The target was a polyketide cyclase / dehydrase and lipid transport protein from Actinomycetes.

Target sequence: MPLVVRTISLPVPAARAWDLIGDFAAVDRWMPGIDRLELRGGPPGTPEVERVVHSGGMEFVERLVAVDDAAMRMVYSMPDPPFPIAGHQATLAVTADPGGGCTVSWSARFEADDGVVEAVDEQMGTGAFQVGLDALAKWFDRAGRTS

Starting antibody Fv, numbered sequentially along each chain: VH: QVQLQQSGPGLVKPSGTLSLTCAVSGASDGERISISWVRQSPGRGLEWIGGIDTNGFDIYSPSLKSRVTMSVDQPKNQFSLHLTSVTAADTAVYYCARGEGGSEYWGQGTLVTVSS VL: DIQLTQSPSSLSVSVGDRVTITCRASQAILYFFAWYQQKPGKAPKLLLYAKNKSQSGVPSRFSGSGSGTDFTLTISSLQPEDFATYYCQHNFIEAFFGGGTKVEIK

Structure prediction before any mutation:
Amino acid sequence: MPLVVRTISLPVPAARAWDLIGDFAAVDRWMPGIDRLELRGGPPGTPEVERVVHSGGMEFVERLVAVDDAAMRMVYSMPDPPFPIAGHQATLAVTADPGGGCTVSWSARFEADDGVVEAVDEQMGTGAFQVGLDALAKWFDRAGRTS
Amino acid sequence: QVQLQQSGPGLVKPSGTLSLTCAVSGASDGERISISWVRQSPGRGLEWIGGIDTNGFDIYSPSLKSRVTMSVDQPKNQFSLHLTSVTAADTAVYYCARGEGGSEYWGQGTLVTVSS
Amino acid sequence: DIQLTQSPSSLSVSVGDRVTITCRASQAILYFFAWYQQKPGKAPKLLLYAKNKSQSGVPSRFSGSGSGTDFTLTISSLQPEDFATYYCQHNFIEAFFGGGTKVEIK
């Protein structure tokens, strides 16, 4: 029911953004705030593989639900979230923009009590999704200058 | 075994740039390291300045964002803080710190005085 | 960003007293919350993280509780080495400290 969404426009082709963020197993290459990352439960990049994201003294177990490289879209879930939420499903997607750039969208749906929803939007939406998307913009700006 | 050693000048002129370095030892080769910078002035509490990791991902306090930058020399595990356009209000003890659930390891602290 | 308000700003207590320090956040905090102890001339020392997890070597008399916007550090029986200033912190990606609570000998 609740939906948290953040987006950013990048001045690079969609496929170039997807080459970086479409690798579920390598989220720590571009996402800040990850202290450690571990993989379990299968080959990297295949559905049902899990990444154990250690951040801020918390563990976030995320399970890959689907990846579609042609659509540049990935869906993952937290089967046992450390937050008081249920039914969590997140989507990371890249869409080509008219004129040659792209838009990256990072979103999540979940069930939570009303008082929790605003805290989840602030901490997940602002503190994680927006921070990560801003870091992508910096990554591509730095890569453009050095490549 | 992890140790954080700070270095940098303790006196900076108004309008100048404060520059500090934090060297991390006791870490394994290729280990990902995240460093926070924190300051404390007389009569004020602790103030988080920002953080950076070995991949160069940096995040800054909203109140200082326009004046602060951080960098890392990954081969040496050396982390640098730069704060521009300093005034007397920037006089403080500056710390670098490291930890996962909070700042478990701290540098020794560097008193930086902004004075003519 | 989240603002943290600690209370009281200071208190005078005796060895053996039960001490309670509160920290109120401007917005609800789920789990990314820490407490620090600082003695004069020293760097802060991490006591508790992720709301109520104890850092290694922290005595069991220190405990954390609370949820939503209201958080409490409790020292069940104050010891002579516990006279210090205590800080709360929200620490997810960005970090913010409370203003501190000075615990002084009565």
């Amino acid at each position: 029911m609740p939906l948290v969404v953040r987006t950013i426009s990048l001045p690079v082709p969609a496929a170039r953004a997807w080459d970086l963020i479409g690798d579920f197993a390598a989220v720590d290459r571009w996402m800040p705030g990850i202290d450690r990352l571990e993989l379990r439960g299968g080959p990297p990049g295949t559905p049902e593989v899990e990444r154990v994201v250690h951040s801020g003294g918390m563990e976030f177990v995320e399970r890959l639900v689907a990846v579609d490289d042609a659509a540049m879209r990935m869906v993952y879930s937290m089967p046992d979230p450390p937050f008081p939420i249920a039914g969590h499903q997140a989507t990371l997607a890249v869409t080509a923009d008219p004129g040659g750039g792209c838009t990256v969208s990072w979103s999540a749906r979940f069930e939570a009590d009303d008082g929790v929803v605003e805290a989840v939007d602030e901490q997940m939406g602002t503190g994680a999704f927006q921070v990560g998307l801003d870091a992508l913009a910096k990554w591509f700006d730095r890569a453009g200058r050095t490549s | 075994q992890v140790q954080l050693q700070q270095s940098g000048p303790g006196l900076v002129k108004p309008s100048g740039t404060l520059s500090l370095t934090c060297a991390v030892s006791g870490a394994s080769d290729g280990e990902r390291i995240s460093i926070s910078w924190v300051r404390q002035s007389p009569g004020r509490g602790l103030e988080w300045i920002g953080g950076i990791d070995t991949n160069g991902f940096d995040i800054y306090s909203p109140s200082l964002k326009s004046r602060v930058t951080m960098s890392v020399d990954q081969p040496k595990n050396q982390f640098s803080l730069h704060l521009t356009s300093v005034t007397a209000a920037d006089t403080a003890v500056y710390y670098c710190a490291r930890g996962e659930g909070g700042s478990e390891y701290w540098g020794q602290g560097t008193l930086v005085t902004v004075s003519s | 960003d989240i603002q943290l308000t600690q209370s009281p700003s200071s208190l005078s207590v005796s060895v053996g007293d039960r001490v309670t320090i509160t920290c109120r956040a401007s917005q609800a905090i789920l789990y990314f919350f820490a407490w620090y102890q600082q003695k004069p001339g020293k760097a802060p020392k991490l006591l508790l993280y992720a709301k109520n997890k104890s850092q290694s070597g922290v005595p069991s008399r220190f405990s954390g509780s609370g949820s939503g916007t209201d958080f409490t550090l409790t020292i069940s029986s104050l010891q002579p080495e516990d006279f210090a200033t205590y800080y709360c912190q929200h620490n997810f990606i960005e970090a913010f400290f409370g203003g501190g609570t000075k615990v002084e000998i009565k």

No experiment stands behind the structures or binding outcomes described here; all are computed predictions.

In trial 1, with heavy-chain G56E+G101D, predicted affinity rose sharply. Heavy-chain G56 had offered only a backbone hydrogen bond to target R142, whereas E56 lay against K138 and R142 and formed a salt bridge with R145. Heavy-chain G101 had grazed the target, while D101 paired with target R36, despite sitting close to the like-charged D35. Placing acids beside basic residues probably outweighed the loss of a bridge from heavy-chain D58 to target K138, though neither replacement was tested alone. This design became the incumbent.

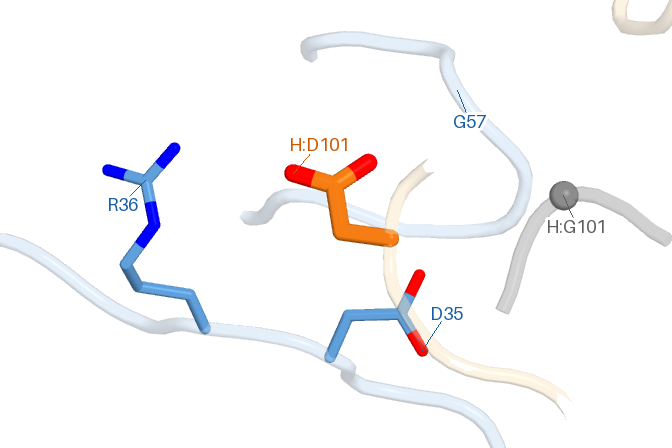
Heavy-chain G101D near target D35, R36 and G57, with the old side chain gray, the new one orange and target residues blue. Dashes in these pictures mark polar contacts in a single prediction; a bond that most other predictions lack is treated as absent in the text.

Trial 2 made the replacements heavy-chain R32Y+D101S, and the computed outcome was a steep decline in binding. In the incumbent, heavy-chain R32 had hydrogen-bonded to the backbone of target D28 and M31, and heavy-chain D101 had paired with target R36. The variant could not be placed reliably on the target, so its contacts were unknown. Removing both charged side chains plausibly cost it those anchors.

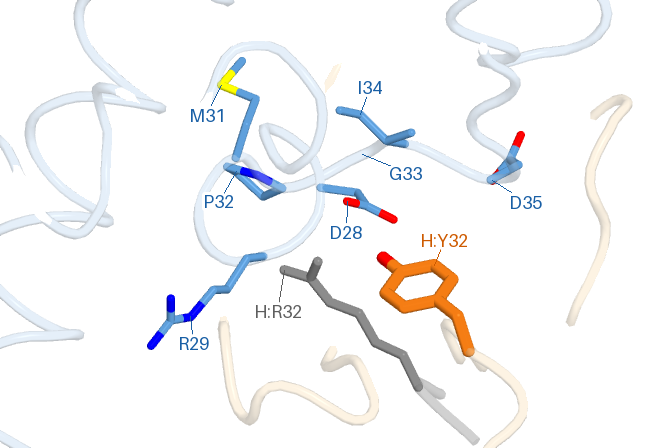
Heavy-chain R32Y, with target D28, M31, P32 and their neighbors.

In trial 3, modelled engagement of the target by the light-chain L30A+Y31N variant waned greatly. Light-chain L30 had nestled among target F83, A119, V120 and Q123, and light-chain Y31 had rested on target M58 and F83. No trustworthy complex emerged. A short alanine and a polar asparagine presumably covered this largely hydrophobic patch poorly.

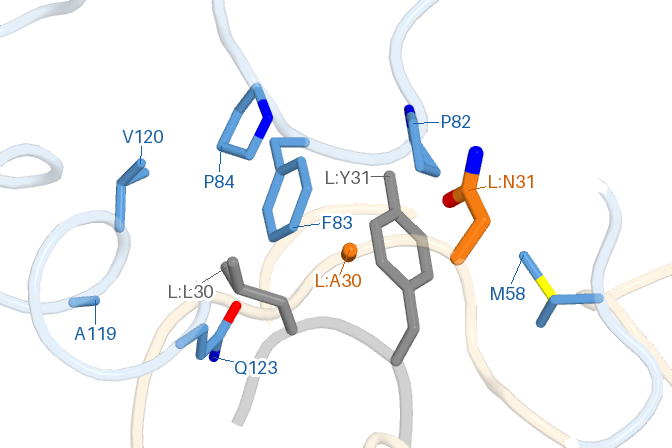
Light-chain L30A+Y31N, with target residues including M58, F83, A119, V120 and Q123.

Heavy-chain D53I + light-chain Y31W, in trial 4, was predicted to hinder binding severely. Heavy-chain position 53 only brushed the target before and after. Light-chain W31 kept the contacts with target M58 and F83 and added F60, so the local contacts did not explain the drop. Elsewhere, heavy-chain R32 lost its hydrogen bond to target M31 and heavy-chain E56 its bridge to target R145, which suggested a less favorable overall fit.

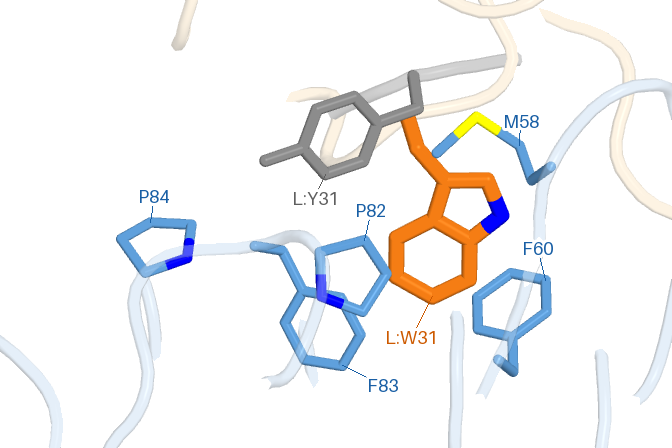
Light-chain Y31W beside target M58, F60, P82, F83 and P84.

The light-chain I29V+L30Y variant of trial 5 was expected to bind far more weakly than the incumbent. Light-chain I29 had scarcely reached target Q123, while its neighbor L30 had occupied the patch around target F83 and V120. A bulky tyrosine may have fitted badly there, or valine may have altered the loop's support. With no dependable structure, the two could not be told apart.

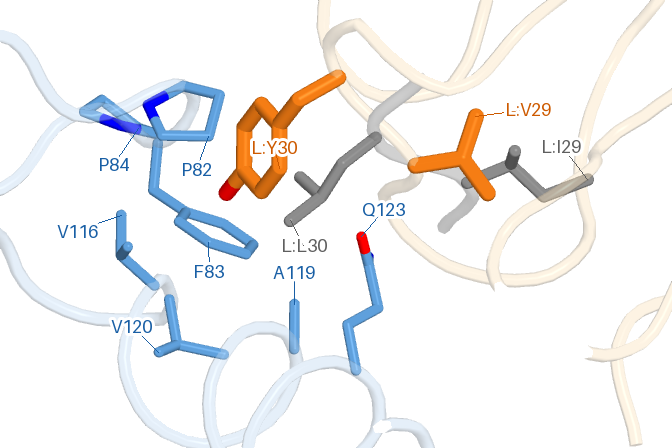
Light-chain I29V+L30Y near target F83, V116, A119, V120 and Q123.

In trial 6, heavy-chain F57W + light-chain I93V, placed in the incumbent, seemed unfavorable to predicted binding. Heavy-chain W57 retained the phenylalanine's contacts with target P32 and A135 and added V131. Light-chain V93 met target G127 and V131 just as isoleucine had. Heavy-chain D58 regained its bridge to target K138, but heavy-chain E56 lost the one to target R145. That may have been a poor exchange, although the contacts gave no clear cause.

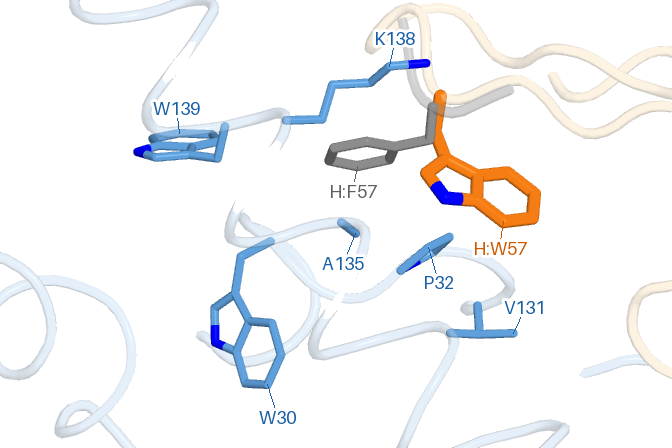
Heavy-chain F57W among target W30, P32, V131, A135, K138 and W139.

With heavy-chain D101T + light-chain Y31K, in trial 7, computed affinity fell a long way. Heavy-chain T101 gave up the salt bridge to target R36 and merely skimmed G57, although heavy-chain E100 took over that bridge. Light-chain K31 kept target M58 but lost F83, a ring that probably suited an aromatic partner better than a charged one. Hydrogen bonds from heavy-chain R32 to target M31 and from light-chain K53 to target G57 also disappeared.

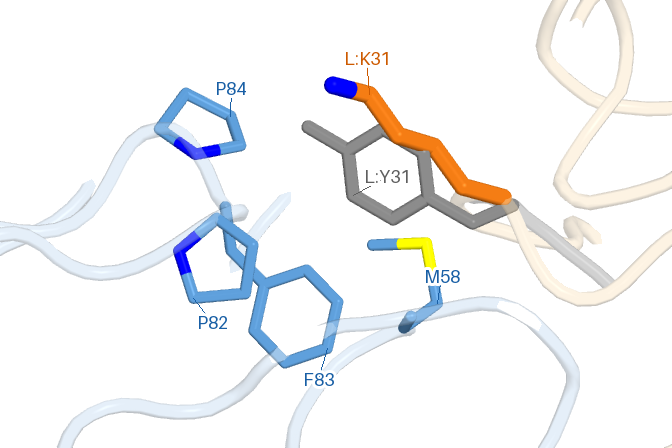
Light-chain Y31K, with target M58, P82, F83 and P84.

Trial 8 introduced heavy-chain N55Q+G99W, and the predicted outcome was an improvement in binding. Heavy-chain N55 had hydrogen-bonded through its backbone to target R142; the longer glutamine instead bonded to the backbone of target R29. Heavy-chain G99 had made no lasting contact, whereas tryptophan settled against target G56, where the lack of a side chain could let a flat ring approach. Either gain might have offset the lost bond from heavy-chain R32 to target D28. Both replacements entered the incumbent.

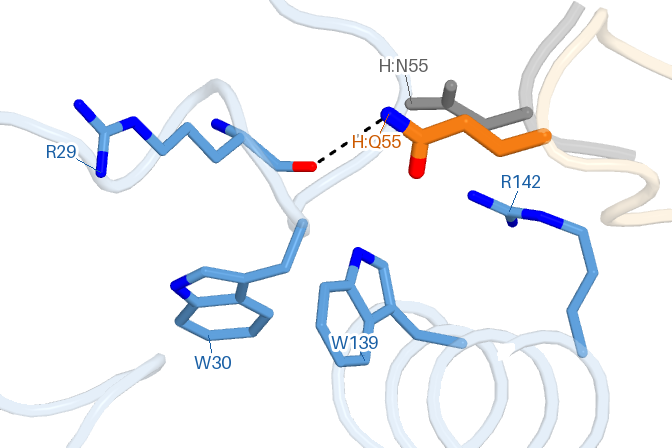
Heavy-chain N55Q near target R29, W30, W139 and R142.

Predicted engagement by the light-chain L30M+A50S variant dropped steeply in trial 9. Light-chain L30 by then had a backbone hydrogen bond to target Q123 as well as its hydrophobic contacts, and light-chain A50 had sat against target G57. The variant's placement was too uncertain to interpret. Methionine's flexibility or serine's polarity could have spoiled a close fit, modest as both replacements looked.

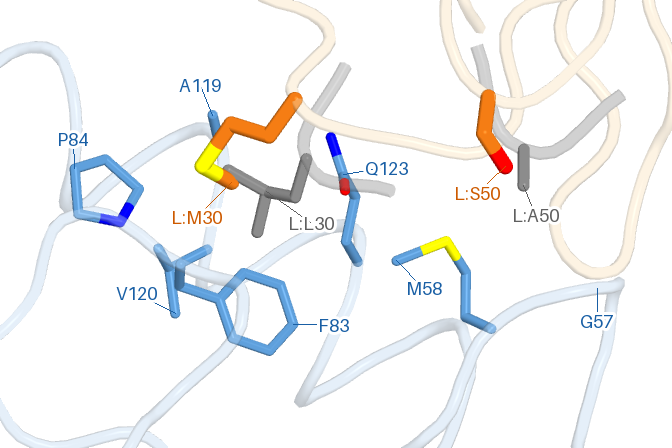
Light-chain L30M+A50S, with target residues including G57, M58, F83, V120 and Q123.

In trial 10, light-chain L30I+Y31S greatly hindered modelled binding. Light-chain Y31 had been lying against target F60, F83 and Q123, next to the leucine's site on target A119 and V120. Again no credible bound arrangement was found. Serine removed the aromatic surface and isoleucine moved a branch closer to the backbone, either of which could have loosened the loop's hold.

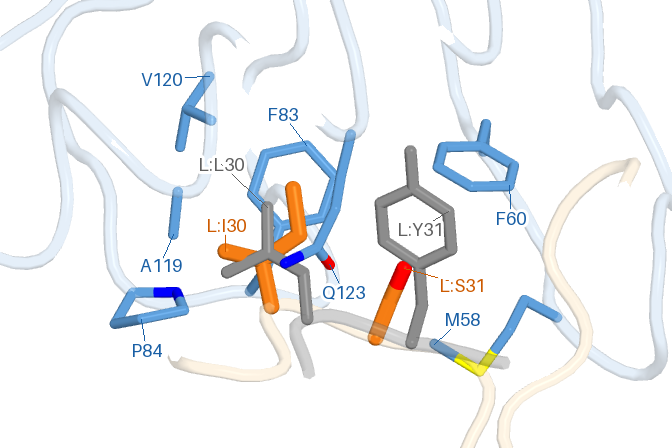
Light-chain L30I+Y31S near target M58, F60, F83, A119, V120 and Q123.

Trial 11's variant, heavy-chain R32K + light-chain F92L, was expected to show weaker binding than the incumbent. Heavy-chain R32 had bonded to the backbone of target M31 and leaned on P32; lysine hardly reached either, suggesting that positive charge could not stand in for arginine's length and hydrogen-bonding geometry. Light-chain L92 touched target Q123 and G127, where phenylalanine had touched G127 and A128. Heavy-chain Q55 also lost its bond to target R29.

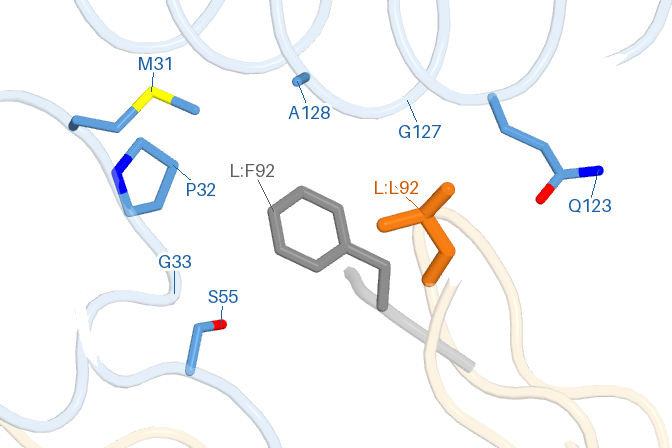
Light-chain F92L, with target residues including P32, Q123, G127 and A128.

Heavy-chain E56D + light-chain I93S appeared unfavorable to computed binding in trial 12. The shorter heavy-chain D56 still lay against target K138 but bridged to R142 instead of R145. Light-chain S93 touched only target G127, giving up isoleucine's contacts with target P32 and V131. Reduced reach at one site and reduced nonpolar surface at the other were both plausible causes.

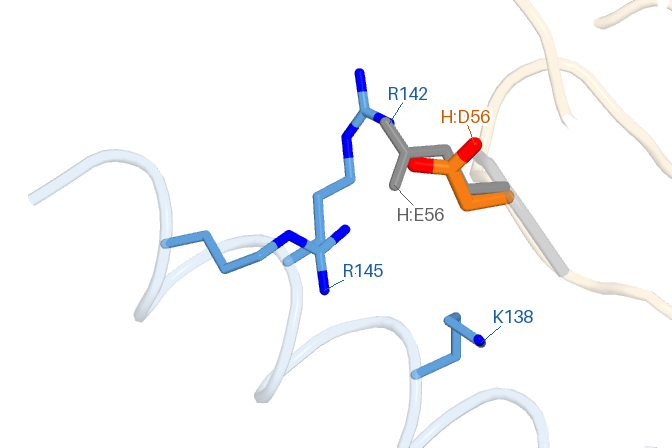
Heavy-chain E56D beside target K138, R142 and R145.

With light-chain F92N+I93Y, in trial 13, predicted affinity increased. Light-chain N92 traded contacts with target G127 and A128 for one with Q123, which light-chain H90 now met too. Light-chain Y93 left target P32, kept V131, spread over E122, T126 and G127, and hydrogen-bonded to E122. A ring tipped with a hydroxyl seemed well suited to this partly polar helical surface, though its contribution was not isolated. The pair was carried into the incumbent.

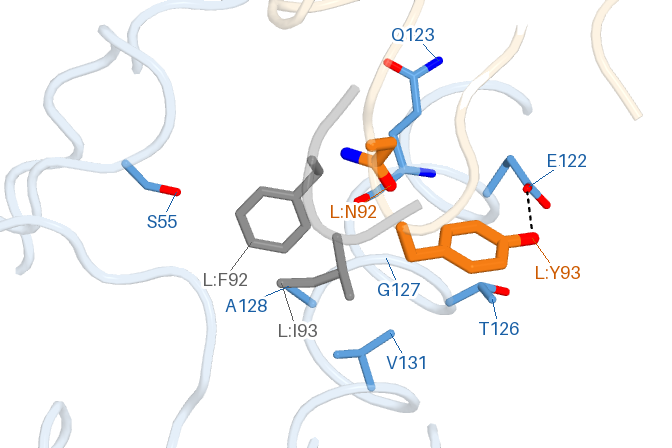
Light-chain F92N+I93Y near target E122, Q123, T126, G127, A128 and V131.

Trial 14 brought in heavy-chain R32Y + light-chain Y31G, and the modelled result was a large decline in binding. Heavy-chain Y32 bonded to the backbone of target G33 in place of M31. Light-chain G31 made a backbone hydrogen bond to target Q123 but lacked the ring that had covered target M58, F60 and F83. The antibody shifted, and heavy-chain E56 lost its bridge to target R142 and heavy-chain W99 a hydrogen bond to target D35. The replaced side chains had probably helped to fix its orientation.

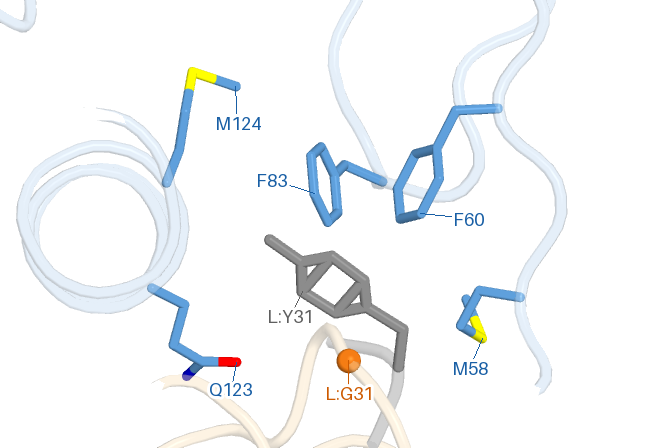
Light-chain Y31G, with target M58, F60, F83, Q123 and M124.

The best design overall came from trial 13 and was predicted to bind far better than the start, with a confidently modelled interface. It carried heavy-chain N55Q+G56E+G99W+G101D and light-chain F92N+I93Y.

Final sequence: VH: QVQLQQSGPGLVKPSGTLSLTCAVSGASDGERISISWVRQSPGRGLEWIGGIDTQEFDIYSPSLKSRVTMSVDQPKNQFSLHLTSVTAADTAVYYCARWEDGSEYWGQGTLVTVSS VL: DIQLTQSPSSLSVSVGDRVTITCRASQAILYFFAWYQQKPGKAPKLLLYAKNKSQSGVPSRFSGSGSGTDFTLTISSLQPEDFATYYCQHNNYEAFFGGGTKVEIK

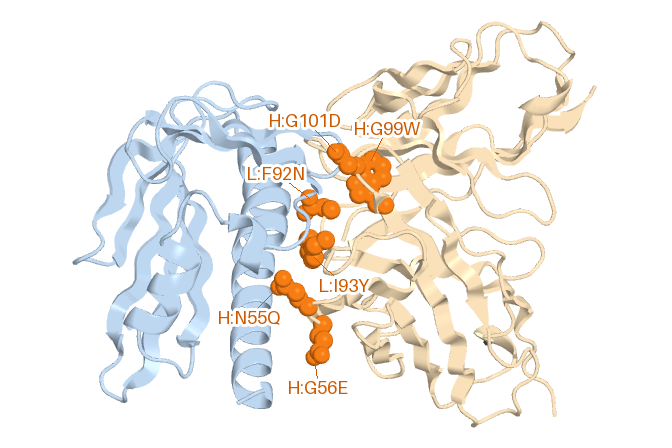
The whole final complex, with the target pale blue, the binder pale orange and side chains that differ from the start as orange spheres.

On the heavy chain, the predictions favored acids facing the target's basic residues: a long glutamate at 56 for target K138, R142 and R145, and aspartate at 101 for target R36. They also favored long hydrogen-bond donors, heavy-chain R32 and Q55, for the backbone of target M31 and R29. Aromatic rings completed that side, with heavy-chain F57 against target P32 and A135 and heavy-chain W99 against target D35 and G56.

On the light chain, they favored leucine at 30 and tyrosine at 31 over the hydrophobic patch of target M58, F60, F83 and V120, flanked by the unaltered light-chain F32. Light-chain N92 with Y93 suited the target helix around E122 and Q123.

The predictions argued against shortening heavy-chain E56, neutralizing heavy-chain D101, replacing heavy-chain R32 or shrinking light-chain position 93. Above all, every variant that altered light-chain L30 or Y31 fared far worse, even with a similar side chain. Because replacements always came in pairs, each single-position preference remained an inference.